# Fitting a minibinder to a DsbA family protein

The surface that this binder covered was a patch of helices and adjoining loops on a DsbA family protein from Ligilactobacillus, with aromatic and aliphatic side chains scattered among polar and charged ones.

The target had this sequence: MLDMYLFINPLGSTCYHTEQNILKLGDSLNEKINFNFVPLMNFKTINDVMCRMNIPLNNVDIRNRLSENIYHSSIDFKAASFQGKKKGRNFLLNVQQLVVNDQKDYNFETIKLAAQKSGLDWDIFEQDRHSKLAIEAFKQDQELATEMNVTEHPTIVVYDCSANNNSAYSFSGCESLDEIKKVLLSQRQQNSSGTSIMKLC

The starting design was a helical minibinder of 82 residues: MKQKIIDFMKGAFFMIKPNAEPEDFERIKKRYYKLLDKIRKSKDSDEKKMKEVRDFFKKAVDEAGLQQFFNVDEDIEEVLNN

This is the structural model for those sequences.
Amino acid sequence: MLDMYLFINPLGSTCYHTEQNILKLGDSLNEKINFNFVPLMNFKTINDVMCRMNIPLNNVDIRNRLSENIYHSSIDFKAASFQGKKKGRNFLLNVQQLVVNDQKDYNFETIKLAAQKSGLDWDIFEQDRHSKLAIEAFKQDQELATEMNVTEHPTIVVYDCSANNNSAYSFSGCESLDEIKKVLLSQRQQNSSGTSIMKLC
Amino acid sequence: MKQKIIDFMKGAFFMIKPNAEPEDFERIKKRYYKLLDKIRKSKDSDEKKMKEVRDFFKKAVDEAGLQQFFNVDEDIEEVLNN
């Protein structure tokens, strides 16, 4: 069994085929995969987003607007996930389609459309996205990133639960799943008595 | 420049809350509002105001254990001196 964590910007690009590619990895290894999207926001991630968008880092107005939008989309993703893991992931992917591919602003209209496309109960979602529970869920995601020594996105952390020592491996984003498979198989052939953490990005 | 410094302070403070323990955040919050009020009323040079902001965030980041995420000297230089 593999536990996989993908650390992301909810408003950035995500590989639309990431879930299917992960299932293919599970089939290829004959294993179940527990997959989780984890929103990550800090000063480094905001700087990285601005650099990727070719926006000068000294543009404080855009910096603050990005931070607010990424924060609120992260909270909204956690709130959507209260209605089920699949609905939460669908909300995230629909948001990315609307914002990244369709170039829409992250505003009330976009949020409502993404929620509708994801089959969310709107009244429950609207209540949850303003709740302390959603904020606390997001704070737990930041704590998880700290525990895993993840400071940037995209990052994939893979826990091989078949290893005696809870071996973990870190990979850059939606990099080739063949690379992930190669590392996992190589480490399983070696003595698994030690903890091994590998950061590929 | 005064407004840019204030806007930077607000954005940086906004990002500490989700990344800090509640106890650390409450201590940082009290000092933040005192500094923000001081900067708003200040007639000091931009250089002096920026130094006070840098010193505040260096201490806040250290107290919250956020050094991996925020290089205060480098980030303030990049954002406020350009």
């Amino acid at each position: 069994m593999l536990d996989m964590y993908l650390f992301i910007n909810p408003l950035g690009s995500t590989c639309y085929h990431t879930e299917q590619n992960i299932l293919k990895l599970g089939d290829s290894l004959n294993e179940k995969i527990n997959f989780n999207f984890v929103p990550l926001m800090n000063f480094k991630t905001i700087n990285d987003v601005m650099c990727r968008m070719n926006i000068p880092l000294n543009n404080v107005d855009i910096r603050n607007r990005l931070s607010e939008n990424i924060y609120h989309s992260s909270i909204d993703f956690k709130a959507a996930s209260f209605q089920g893991k699949k609905k939460g992931r669908n909300f995230l992917l629909n948001v990315q389609q609307l914002v990244v591919n369709d170039q829409k602003d992250y505003n009330f209209e976009t949020i409502k459309l993404a929620a509708q496309k994801s089959g969310l109960d709107w009244d429950i979602f609207e209540q949850d996205r303003h709740s302390k529970l959603a904020i606390e869920a997001f704070k737990q995601d930041q704590e998880l990133a700290t525990e895993m020594n993840v400071t940037e996105h995209p990052t994939i952390v893979v826990y091989d639960c078949s290893a005696n020592n809870n071996s973990a491996y870190s990979f850059s984003g939606c990099e080739s799943l063949d690379e992930i498979k190669k590392v996992l198989l190589s480490q399983r052939q070696q003595n698994s008595s030690g903890t091994s953490i590998m950061k590929l990005c | 420049m005064k407004q840019k410094i204030i806007d930077f302070m607000k954005g940086a403070f906004f990002m500490i809350k989700p990344n800090a323990e509640p106890e650390d955040f409450e201590r940082i919050k009290k000092r933040y509002y005192k500094l923000l009020d001081k900067i708003r009323k200040s007639k000091d040079s931009d250089e002096k105001k920026m130094k006070e902001v840098r010193d505040f965030f260096k201490k806040a980041v250290d107290e919250a254990g956020l050094q991996q995420f925020f290089n205060v000297d480098e980030d303030i230089e990049e954002v406020l001196n350009n």

At each step, a script made a mutation in the running best, the best design up to that point, and the two were compared. All the structures and effects I describe came from computation, and none from experiment.

## The contacts around target Phe43 and Tyr71

We began with p.Asp75Thr in the binder's fourth helix, where the aspartate formed a hydrogen bond with target Asn47. Under this mutation, the predicted interface became weaker, and the starting design stayed. Threonine found no lasting partner, probably because a branched, neutral side chain could not stand in for the carboxylate.

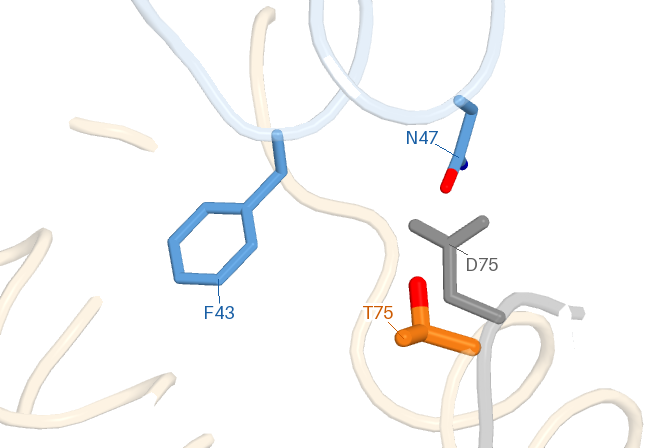
The site of p.Asp75Thr, with the old side chain in gray, the new one in orange, and target Phe43 and Asn47 in blue. These views use one predicted model apiece and draw its polar contacts as dashes; only those that persist from model to model count as bonds in the text.

Next came p.Phe14Tyr in the first helix, whose ring lay against target Ser67, Glu68 and Tyr71. My read of the prediction was a probable large loss in affinity. The binder could no longer be placed reliably, which suggested that the site had trouble accommodating an added hydroxyl.

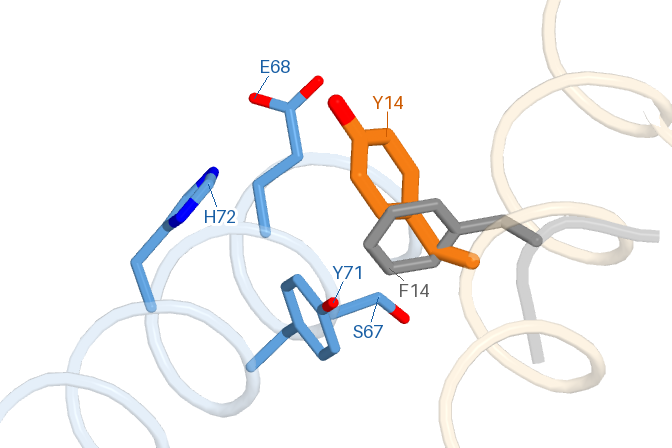
The mutation p.Phe14Tyr beside target Ser67, Glu68, Tyr71 and His72.

In the loop before the fourth helix, p.Phe70Ile replaced a ring that rested on target Phe43. Per the model, binding moved sharply downward relative to the running best. No convincing arrangement emerged, perhaps because branched isoleucine could not reproduce the contact between flat aromatic rings.

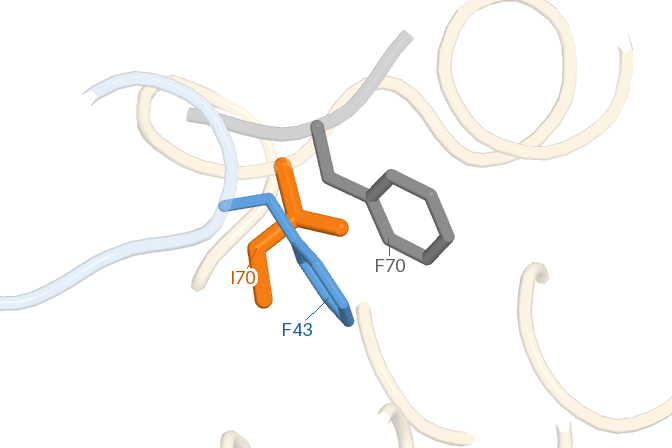
The mutation p.Phe70Ile next to target Phe43.

Near the end of the fourth helix, p.Val79Phe changed a valine that touched target Asn58. Predicted affinity went up greatly, and this design became the running best. The new ring reached target Phe43, Leu57, Asn58 and Arg63, apparently filling space that valine had left open.

The whole binder also shifted. Its Asp7 traded a backbone hydrogen bond with target Asn64 for a hydrogen bond to Asn58 and contact with Asn58 and Val60. Binder Lys4 left target Val60, and binder Ala12 left target Phe43.

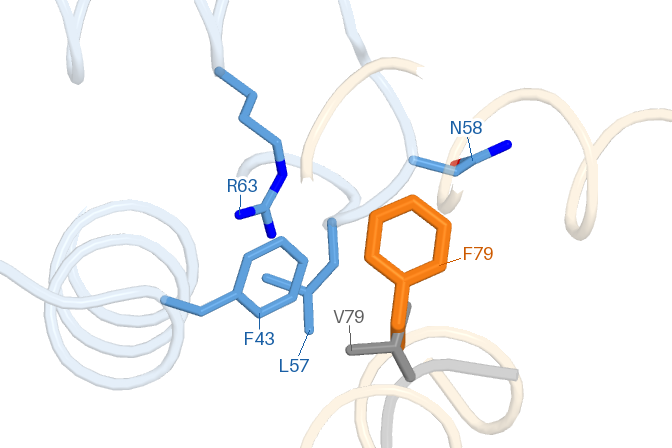
The mutation p.Val79Phe among target Phe43, Leu57, Asn58 and Arg63, with the old binder laid onto the new pose.

In this new pose, binder Asp75 leaned on target Phe43, and p.Asp75Glu lengthened it by a methylene group. The modelled interface became far weaker, with no dependable placement of the binder. Since the charge was unchanged, I inferred that length or geometry mattered here.

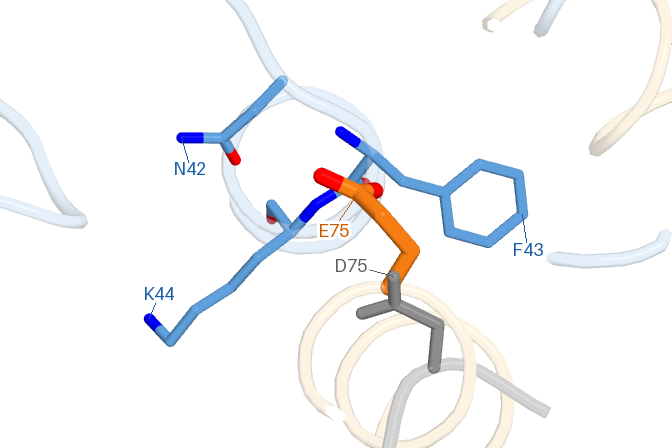
The mutation p.Asp75Glu near target Asn42, Phe43 and Lys44, with the variant laid onto the earlier pose.

## The first helix and the loop facing target Gln142

The mutation p.Pro18Val altered a first-helix residue that touched target Tyr71. I read the prediction as probably no real difference, so proline stayed. Valine met the same tyrosine, while binder Asn19 lost a backbone hydrogen bond to target Lys139. One compact nonpolar side chain seemed to serve about as well as another.

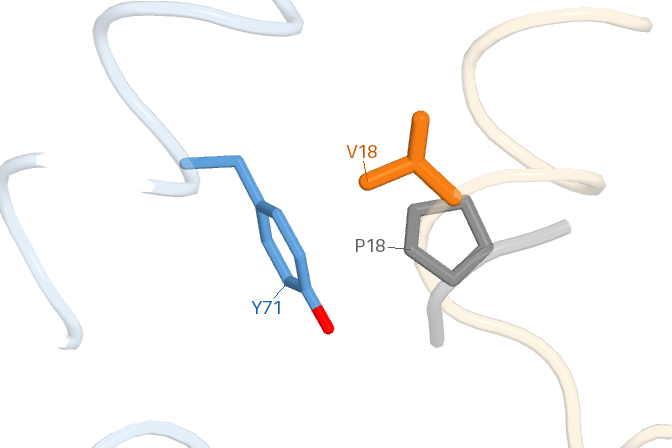
The mutation p.Pro18Val beside target Tyr71.

Over in the binder's loop, p.Gln68Leu replaced a glutamine lying against target Gln142. Per the model, binding moved neither up nor down, and the running best stood. Leucine kept that contact and added target Glu143, but such polar neighbours probably offered little reward for a hydrophobic group.

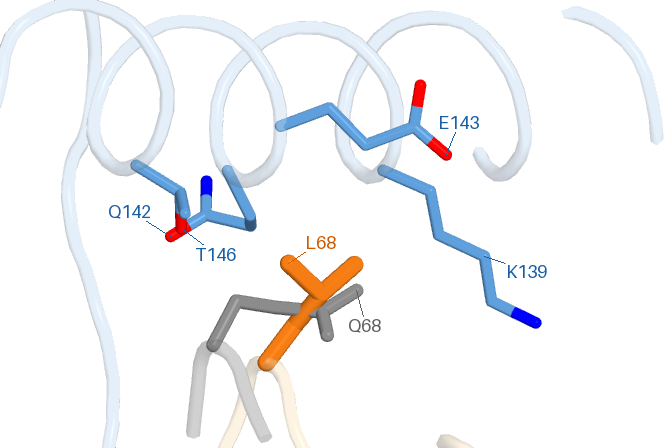
The mutation p.Gln68Leu with target Lys139, Gln142, Glu143 and Thr146.

Next door, p.Phe69Gln removed a ring that contacted target Met41, Phe138 and Gln142, at a position whose backbone was hydrogen-bonded to that of target Phe43. Computed affinity held steady, and the mutation was not kept. Glutamine preserved the backbone bond, touched target Asn42 and hydrogen-bonded to the backbone of Met41, while binder Gln68 reached target Glu143. These polar contacts may have offset the lost packing.

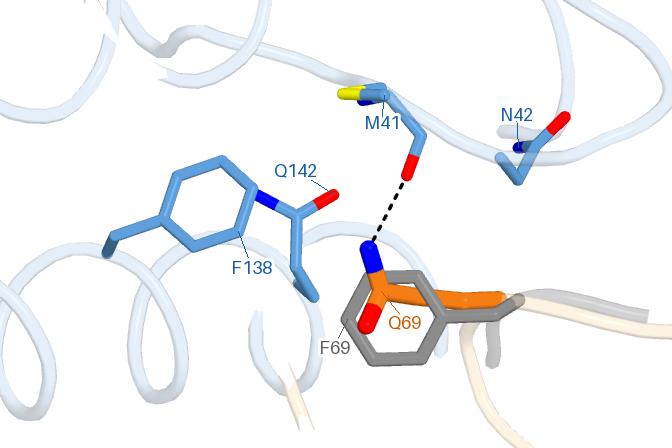
The mutation p.Phe69Gln among target Met41, Asn42, Phe138 and Gln142.

Back on the first helix, p.Phe14Gly removed the side chain that now lay along target Asn64, Ser67 and Glu68. The predicted interface became weaker. Glycine only grazed Asn64, and binder Asn19 gave up its backbone bond to target Lys139 for contact with Tyr71. The likely costs were lost surface coverage and a more flexible helix.

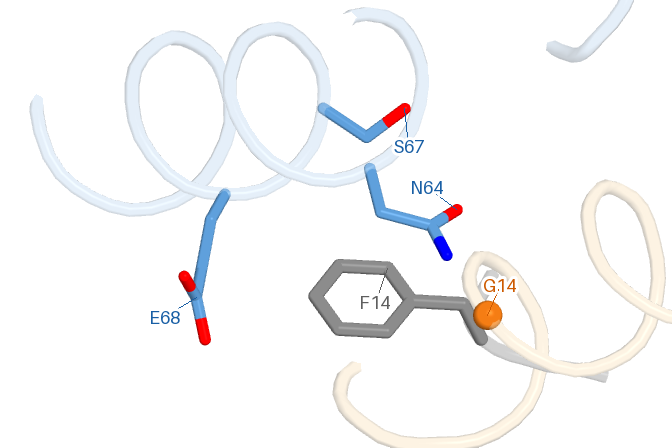
The mutation p.Phe14Gly facing target Asn64, Ser67 and Glu68.

## The surface around target Asn58 and Val60

With p.Phe79Glu, an acid replaced the binder's ring among target Phe43, Leu57, Asn58 and Arg63. My read of the model was a probable steep loss in affinity. The binder's position became uncertain. Even with an arginine nearby, a carboxylate was presumably a poor match for the nonpolar part of this site.

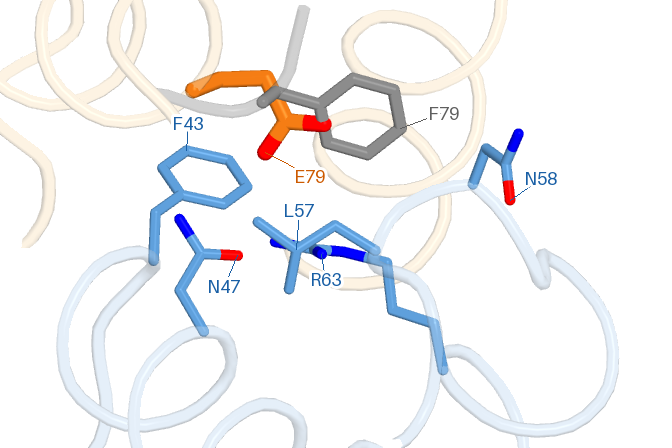
The mutation p.Phe79Glu with target Phe43, Asn47, Leu57, Asn58 and Arg63.

Among those same neighbours, p.Phe79Trp enlarged the ring. Modelled binding moved downward relative to the running best, so phenylalanine stayed. Tryptophan kept target Phe43, Leu57 and Arg63 but lost Asn58. Binder Asp7 also lost its hydrogen bond to that asparagine, and binder Lys10 and Glu78 came away from target Val60 and Asn47, respectively. The extra bulk may have disturbed the surrounding fit.

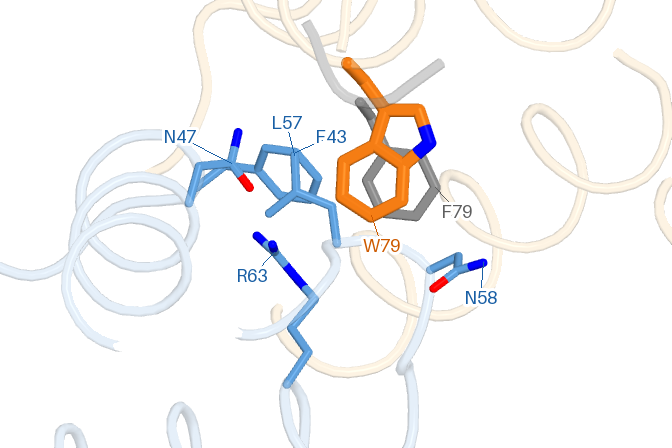
The mutation p.Phe79Trp with target Phe43, Asn47, Leu57, Asn58 and Arg63.

On the first helix, p.Asp7Arg reversed the charge of a residue that hydrogen-bonded to target Asn58 and rested against both it and Val60. Expected affinity went down sharply. Arginine still touched both but made no hydrogen bond, and binder Lys10 lost contact with Val60. A long, positive side chain probably could not settle where the short acid had.

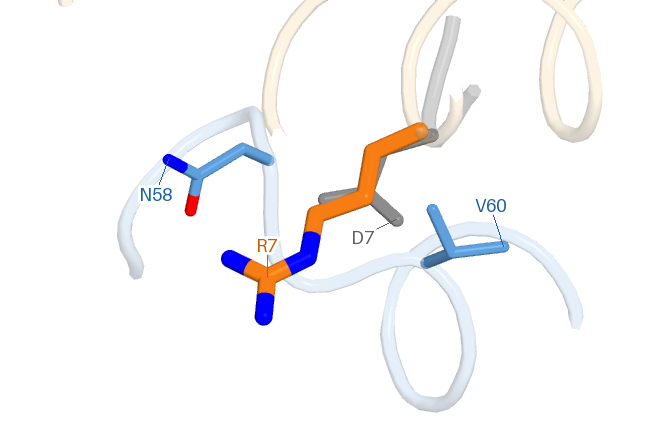
The mutation p.Asp7Arg beside target Asn58 and Val60.

A turn along the helix, p.Lys10Ala shortened the lysine that lay on target Val60. The computed interface became weaker. Alanine still touched that valine, so the contacts did not explain the result.

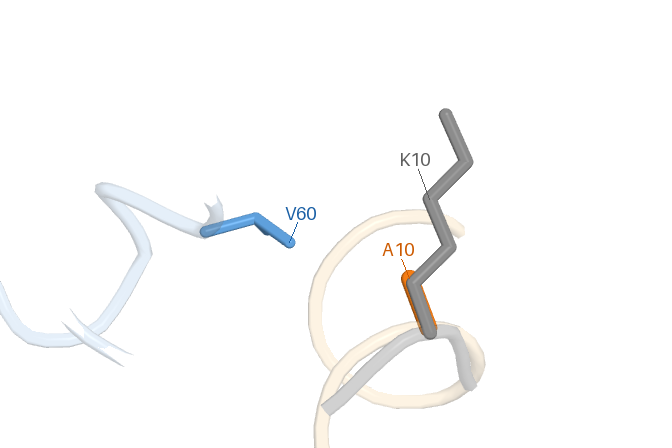
The mutation p.Lys10Ala next to target Val60.

## Across the face from target Tyr71 to Gln142

The next step, p.Pro18Leu, returned to the first-helix proline against target Tyr71. I read this prediction as a probable gain in affinity, and it became the running best, with Phe79 carried along. Leucine spanned target Ser67, Glu68 and Tyr71 and made a backbone hydrogen bond with the tyrosine, although binder Met15 lost touch with target Phe43. Since valine had made no difference, the benefit likely came from leucine's longer reach or better helical fit, beyond simply removing proline.

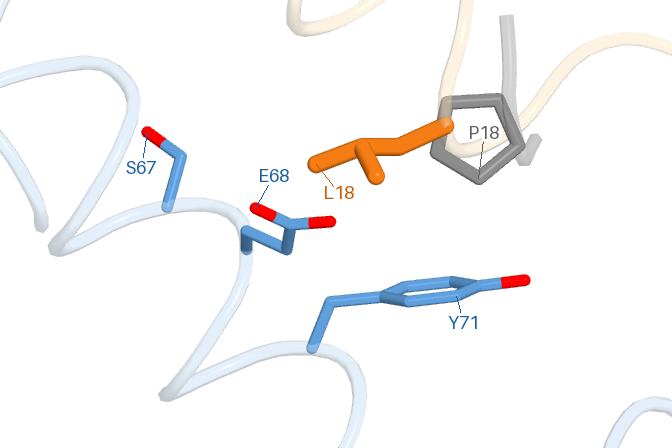
The mutation p.Pro18Leu facing target Ser67, Glu68 and Tyr71.

On the fourth helix, p.Asp75Arg replaced the aspartate resting against target Phe43. Per the model, binding moved far downward, and no trustworthy complex emerged. Taken with threonine and glutamate, this suggested that the position needed both small size and negative charge.

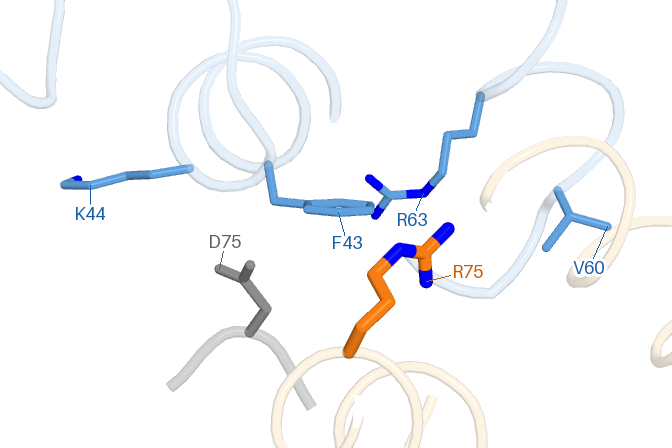
The mutation p.Asp75Arg near target Phe43, Lys44, Val60 and Arg63.

In the loop, p.Gln68Pro put a rigid residue where glutamine touched target Gln142. Predicted affinity held steady, and glutamine stayed. Proline made the same contact, so this position appeared fairly indifferent to its side chain, as it had with leucine.

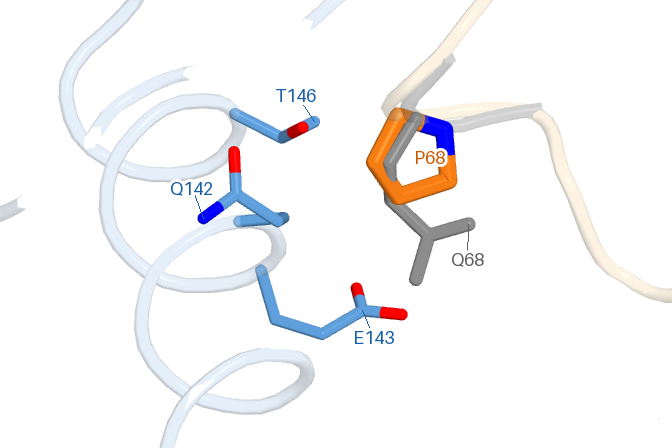
The mutation p.Gln68Pro beside target Gln142, Glu143 and Thr146.

## The start of the first helix

The mutation p.Asp7Pro replaced the aspartate that contacted target Val60 and Asn58 and hydrogen-bonded to the latter. The modelled interface became far weaker. Proline kept Val60 and made a backbone hydrogen bond with target Asn64 but left Asn58, while binder Met15 regained target Phe43. As with arginine, aspartate's close polar fit was probably missed, and proline may also have strained the helix.

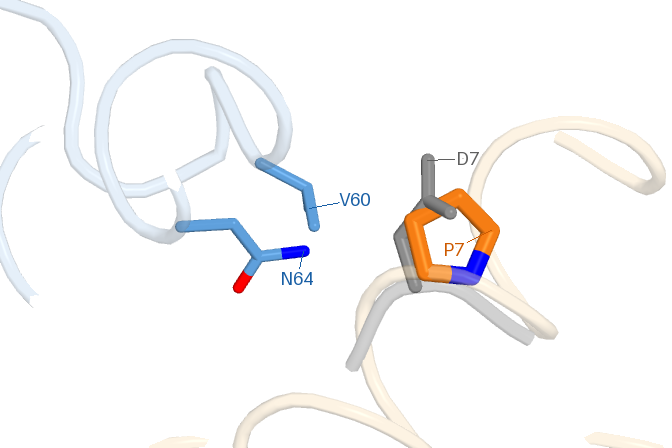
The mutation p.Asp7Pro near target Val60 and Asn64, with the old binder laid onto the new pose.

A turn earlier, p.Lys4Glu reversed the charge of a lysine that only brushed target Asn58. My read of the prediction was probably no real difference, and lysine stayed. Glutamate's contact was equally faint. Binder Asp7 lost its hydrogen bond to target Asn58 at no evident cost, suggesting that this bond alone did not account for aspartate's value.

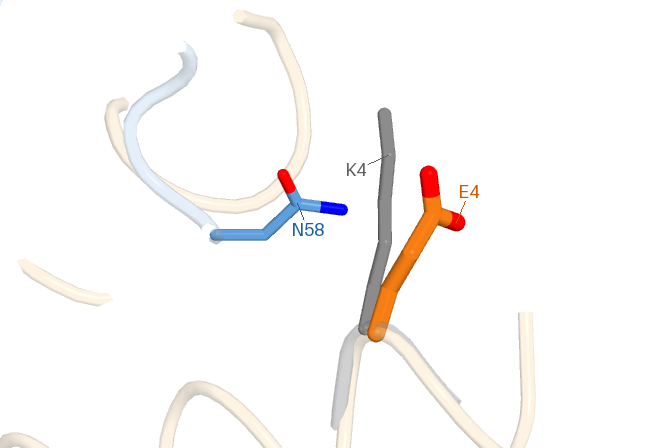
The mutation p.Lys4Glu next to target Asn58.

## The interface as a whole

The best design overall carried p.Pro18Leu/p.Val79Phe. It was predicted to bind far better than the start, and its interface was modelled with confidence.

Its sequence was: MKQKIIDFMKGAFFMIKLNAEPEDFERIKKRYYKLLDKIRKSKDSDEKKMKEVRDFFKKAVDEAGLQQFFNVDEDIEEFLNN

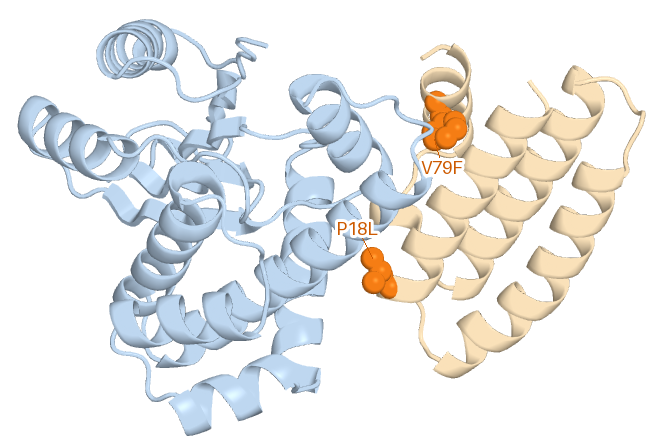
The final complex, with the target in pale blue, the binder in pale orange and the side chains from p.Pro18Leu/p.Val79Phe as orange spheres.

So what did this target want? The predictions favored hydrophobic side chains sized to their sites. Binder position 79 did best with phenylalanine against target Phe43, Leu57, Asn58 and Arg63, where valine seemed too small and tryptophan too large. Binder position 18 did best with leucine across target Ser67, Glu68 and Tyr71. Phenylalanine was also favored at binder position 14, along that same target helix, and at position 70, against target Phe43.

Among the binder's polar residues, the predictions favored short aspartates at positions 7 and 75 and lysine over alanine at position 10. Positions 4, 68 and 69 tolerated the replacements tried, although the backbone bond from position 69 to target Phe43 was never removed.

They disfavored a charge at binder position 79, a hydroxyl or a missing ring at 14, isoleucine at 70, and arginine or proline at 7. At position 75 they disfavored every departure from aspartate that was tried, even one as modest as glutamate.